Side-chain swaps in a minibinder against a Bacillota 8-oxo-dGTP diphosphatase

The binder covered a surface of the Bacillota 8-oxo-dGTP diphosphatase made mostly of loops. One loop was rich in charged residues, another lay beside the amino terminus, and a third, partly nonpolar, led into a helix.

Target sequence: MEVKFYDNIDDELLKFAVIISKSSGKWVFCKHKNRDTYEVPGGHREANENIIDTAKRELYEETGALEFSITPISVYSVTDKNEVNGTGEETFGMLYYAEIETFEEELHSEMEKIFLWDELPTEWTYPLIQPKLISKLKEIEEAKQISGTDIDSRLRISH

Starting binder, 87 residues: MSEEEFRRKFRAAAEELLRERGVDDMPEELMQEMVDAGVRASNEEDTVEISDEYADKAAREGFDPRLVRRAIMRALTVIFWEELERQ

All structures and effects on binding were computed, not measured. Each mutant was made from, and compared with, the best design up to that point, termed the parent.

(1) Binder arginine 66, in helix 4, was swapped to lysine. The arginine formed a salt bridge with target Asp36 and lay near the like charge of target Lys31. Predicted affinity was essentially unchanged, and the parent was kept. Lysine had the same charged neighbours and also rested against target Asn34 and Arg35, suggesting that either positive side chain could serve.

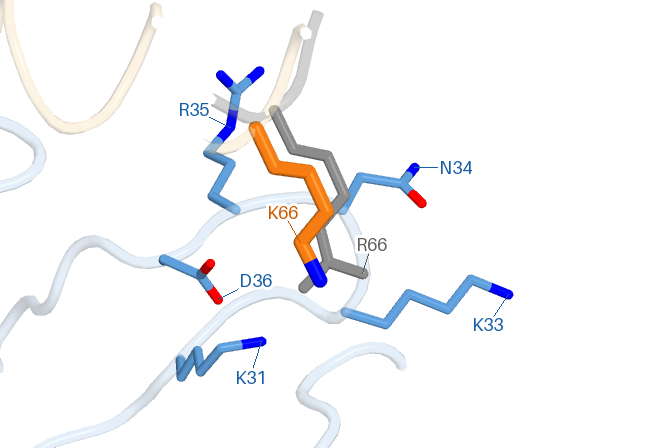
Arginine 66 to lysine, with the old side chain in gray, the new one in orange, and target Lys31, Asn34, Arg35 and Asp36 in blue. Only one of the repeated predictions is pictured each time, with dashes for its possible hydrogen bonds; some don't hold up in repeat predictions, and the text doesn't count them.

(2) Binder arginine 74, which lay against target Glu123 and formed a salt bridge with it from helix 4, was changed to aspartate. The mutant scored far below the parent and could not be placed reliably on the target. The charge reversal probably turned an attraction into a repulsion.

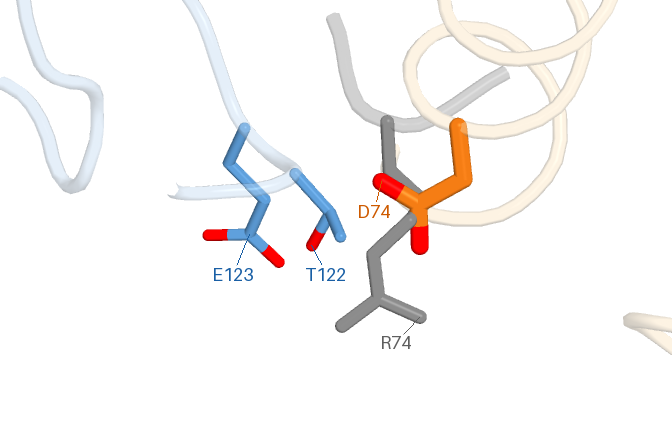
Arginine 74 to aspartate, beside target Thr122 and Glu123.

(3) In binder helix 2, alanine 41 was swapped to phenylalanine. The alanine only grazed target Leu128. Predicted affinity was much lower. No dependable binding mode emerged, but there may have been too little room for an aromatic ring where a methyl group had fitted.

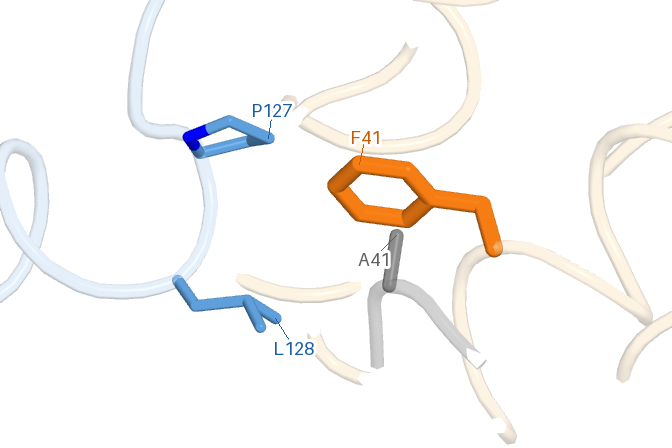
Alanine 41 to phenylalanine, with target Pro127 and Leu128.

(4) Binder arginine 70 was changed to tyrosine. From helix 4, the arginine contacted target Asp36 and Glu123, forming a salt bridge with the latter. This mutant was a far poorer predicted binder, and its position on the target was uncertain. A rigid, neutral ring presumably could not replace a flexible positive side chain between acidic residues.

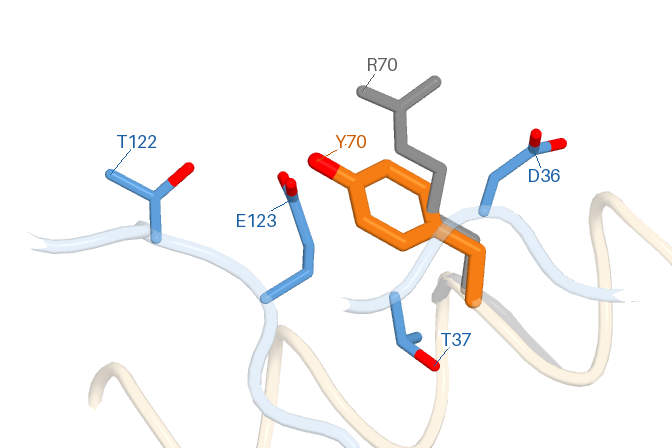
Arginine 70 to tyrosine, overlaid on the parent's pose, with target Asp36, Thr37, Thr122 and Glu123.

(5) Binder tryptophan 81, resting on target Leu120 and Pro131 from helix 4, was swapped to alanine. The mutant was predicted to bind much worse and gave no well-defined complex. This parent apparently depended on the nonpolar surface that the large ring buried.

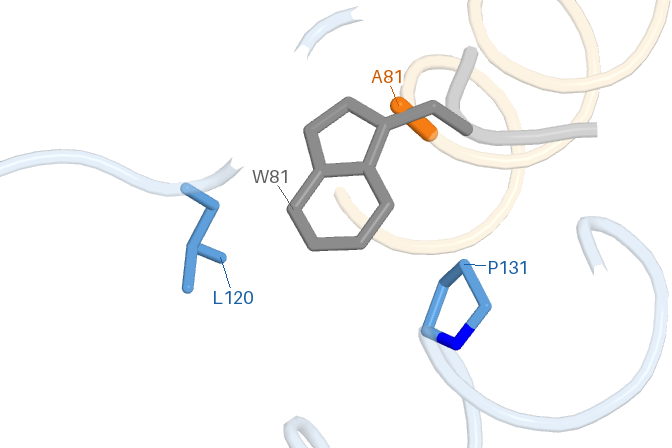
Tryptophan 81 to alanine, near target Leu120 and Pro131.

(6) In the same binder helix, phenylalanine 80 was changed to threonine. Its ring had lain against target Leu128. Predicted affinity was much higher, and this mutant became the parent. Threonine hydrogen-bonded to the backbone of target Pro127 and contacted target Pro131 and Lys132. Binder Arg74, Trp81 and Leu84 gained contacts with target Thr122, Ile134 and Ser135, respectively, while binder Arg69 lost its hydrogen bond to the backbone of target Asn34. The smaller side chain probably let helix 4 settle against the target helix, with the hydroxyl as an anchor.

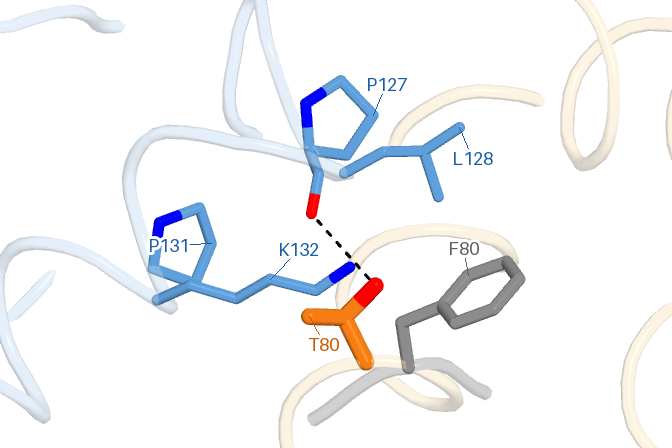
Phenylalanine 80 to threonine, with target Pro127, Leu128, Pro131 and Lys132.

(7) Binder tryptophan 81, now touching target Leu120, Trp124, Pro131 and Ile134, was swapped to leucine. The mutant scored about level with the parent and was not retained. Leucine merely brushed target Pro131, and binder Arg69 regained its bond to target Asn34. The ring's broad contacts seemed dispensable in this parent.

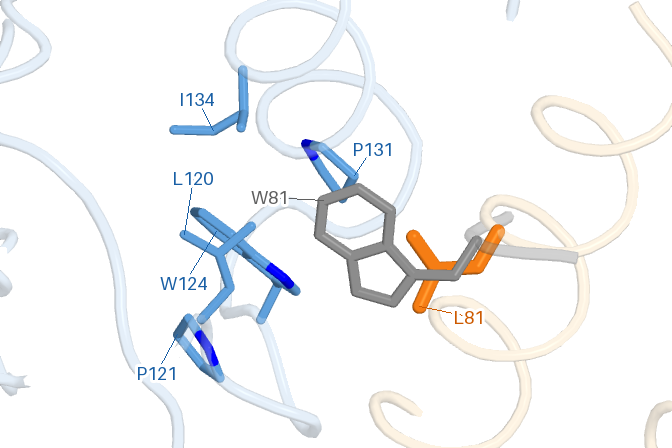
Tryptophan 81 to leucine, among target Leu120, Trp124, Pro131 and Ile134.

(8) Binder threonine 77, midway along helix 4, was changed to tryptophan. It sat against target Thr122 and Trp124 and hydrogen-bonded to the backbone of the latter. Predicted affinity was far lower. Tryptophan touched both residues and target Pro131 but lacked that bond, and binder Thr80 and Trp81 lost contact with target Pro131 and Ile134, respectively. The missing hydroxyl and added bulk likely outweighed hydrogen bonds gained elsewhere.

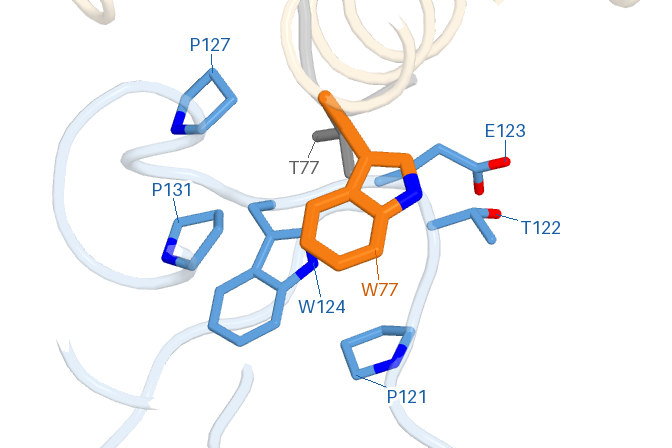
Threonine 77 to tryptophan, with target Thr122, Trp124 and Pro131.

(9) In binder helix 3, valine 48 was swapped to tyrosine. The valine made only glancing contact with target Arg35, Thr125 and Tyr126. Predicted binding was comparable, so the parent stood. Tyrosine lay against target Arg35 and Thr37 and hydrogen-bonded to the backbone of target Asp36, while binder Glu49 and Arg69 gained salt bridges to that loop. The contacts did not explain why no benefit followed.

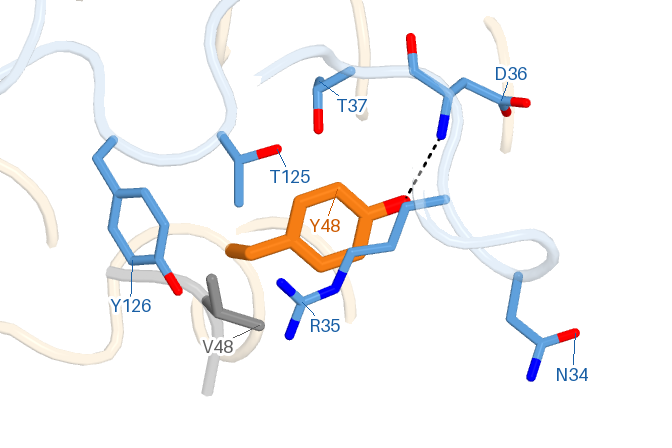
Valine 48 to tyrosine, near target Arg35, Asp36, Thr37 and Tyr126.

(10) Binder glutamate 44, a loop residue lightly touching target Met1, Asp80 and Asn82, was changed to lysine. Predicted affinity hardly moved, and glutamate was kept. Lysine skimmed target Met1 and Asp80, and the backbone hydrogen bond of binder Asn43 shifted from target Asn82 to Lys81. Charge probably mattered little at so loosely engaged a position.

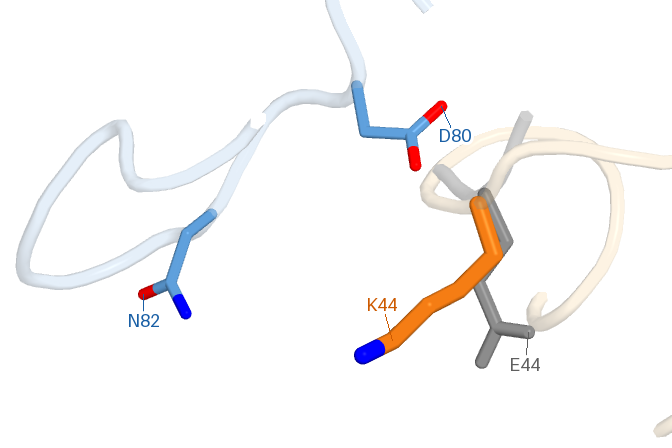
Glutamate 44 to lysine, beside target Asp80 and Asn82.

(11) The swap of binder tryptophan 81 to alanine was repeated in the Thr80 parent, where the ring contacted target Leu120, Trp124, Pro131 and Ile134. Mutant and parent scored about alike, and tryptophan stayed. Alanine made no consistent contact, but binder Arg69 and Arg74 gained hydrogen bonds to the target backbone at Asn34 and Thr122, respectively. The contrast with mutant 5 suggested that anchoring by binder Thr80 had relieved the dependence on tryptophan.

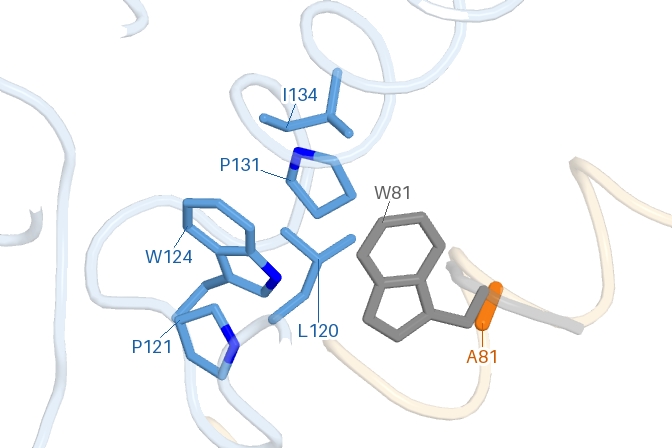
Tryptophan 81 to alanine, with target Leu120, Trp124, Pro131 and Ile134.

(12) Binder leucine 76, which met target Pro127 from helix 4, was swapped to isoleucine. The result was a poorer predicted binder. Isoleucine touched both Pro127 and Leu128 of the target, and binder Arg69 recovered its bond to target Asn34, so the contacts did not account for the decline. Branching next to the backbone may have suited this helical site less well.

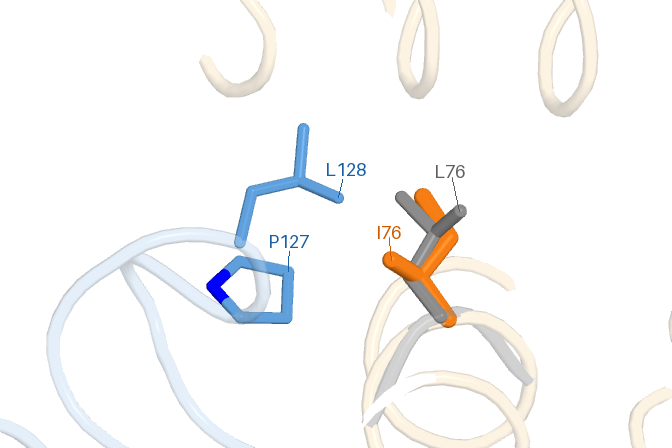
Leucine 76 to isoleucine, next to target Pro127 and Leu128.

(13) Binder arginine 69, in helix 4, was changed to phenylalanine. Its positive charge had been close to that of target Arg35. The mutant was predicted to bind better and became the parent. The ring lay against target Arg35 and Thr37, although binder Thr47 lost contact with target Pro127. The gain plausibly came from replacing charge repulsion with packing, since aromatic rings sit well against arginine.

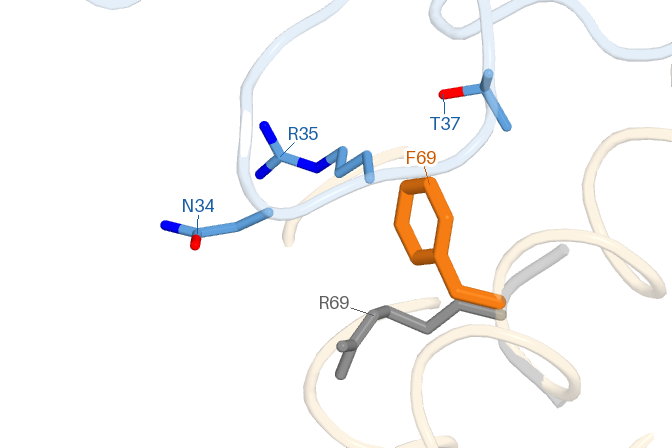
Arginine 69 to phenylalanine, with target Asn34, Arg35 and Thr37.

(14) Binder threonine 77, still touching target Thr122 and bonded to the backbone of target Trp124, was swapped to isoleucine. The mutant scored far below the parent, with no trustworthy placement on the target. Isoleucine shares threonine's branching but has no hydroxyl, which pointed to the hydrogen bond as the important feature.

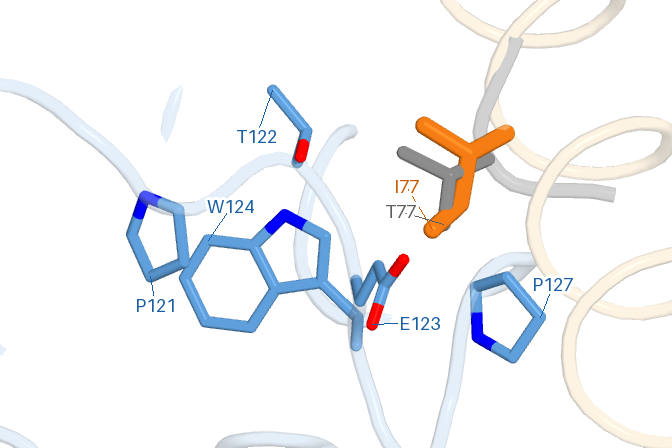
Threonine 77 to isoleucine, near target Thr122, Glu123 and Trp124.

(15) Binder threonine 77, with the same contacts to target Thr122 and Trp124, was changed to leucine. Predicted affinity was much lower, and the complex was poorly defined. Like tryptophan and isoleucine, leucine was larger and lacked the hydroxyl, so crowding and loss of the bond both remained possible causes.

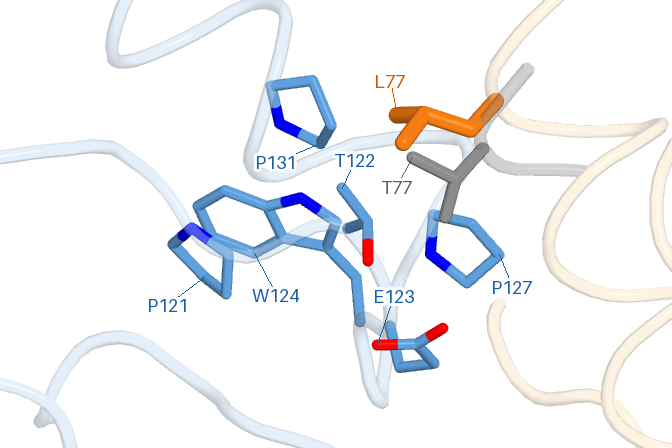
Threonine 77 to leucine, with target Thr122, Trp124, Pro127 and Pro131.

(16) In binder helix 2, serine 42 was swapped to leucine. Its backbone was hydrogen-bonded to that of target Met1. The mutant was predicted to bind about as well as the parent and was not carried forward. The bond persisted, as main-chain bonds can when a side chain changes, and both the new leucine and binder Leu76 reached target Leu128. That extra packing apparently added little.

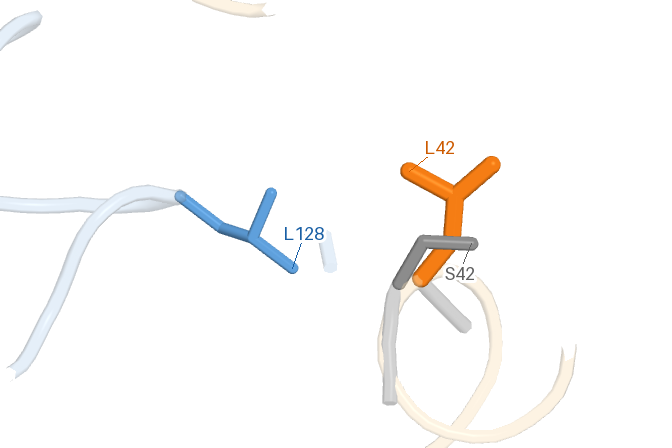
Serine 42 to leucine, beside target Leu128.

The best design overall was mutant 13, which combined phenylalanine 80 to threonine with arginine 69 to phenylalanine. Its predicted affinity was far higher than that of the starting binder, and its interface was modelled with confidence.

Final sequence: MSEEEFRRKFRAAAEELLRERGVDDMPEELMQEMVDAGVRASNEEDTVEISDEYADKAAREGFDPRLVFRAIMRALTVITWEELERQ

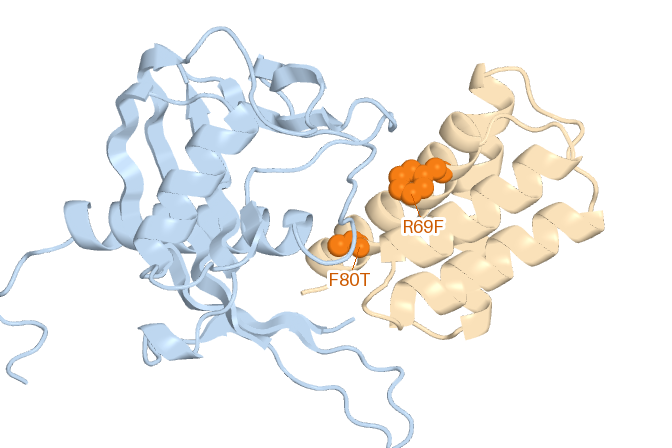
The whole final complex, with the target in pale blue, the binder in pale orange, and the side chains that differ from the start as orange spheres.

Taken together, the predictions favored an interface carried by binder helix 4, with small hydroxyl-bearing residues at positions 77 and 80 bonding to the target backbone at Trp124 and Pro127. They also favored positive side chains facing target Asp36 and Glu123: arginine at binder positions 70 and 74, and arginine or lysine at 66. Beside target Arg35, a neutral aromatic ring at binder position 69 was preferred to another positive charge, and against target Pro127, leucine at binder position 76 was preferred to isoleucine.

The swaps tried at binder positions 42, 44 and 48 made little predicted difference, even where they added contacts, and position 81 tolerated alanine only once Thr80 was present. The binder features that the predictions disfavored were a bulky ring at 41 or 80, a larger residue without a hydroxyl at 77, and loss or reversal of the positive charge at 70 or 74.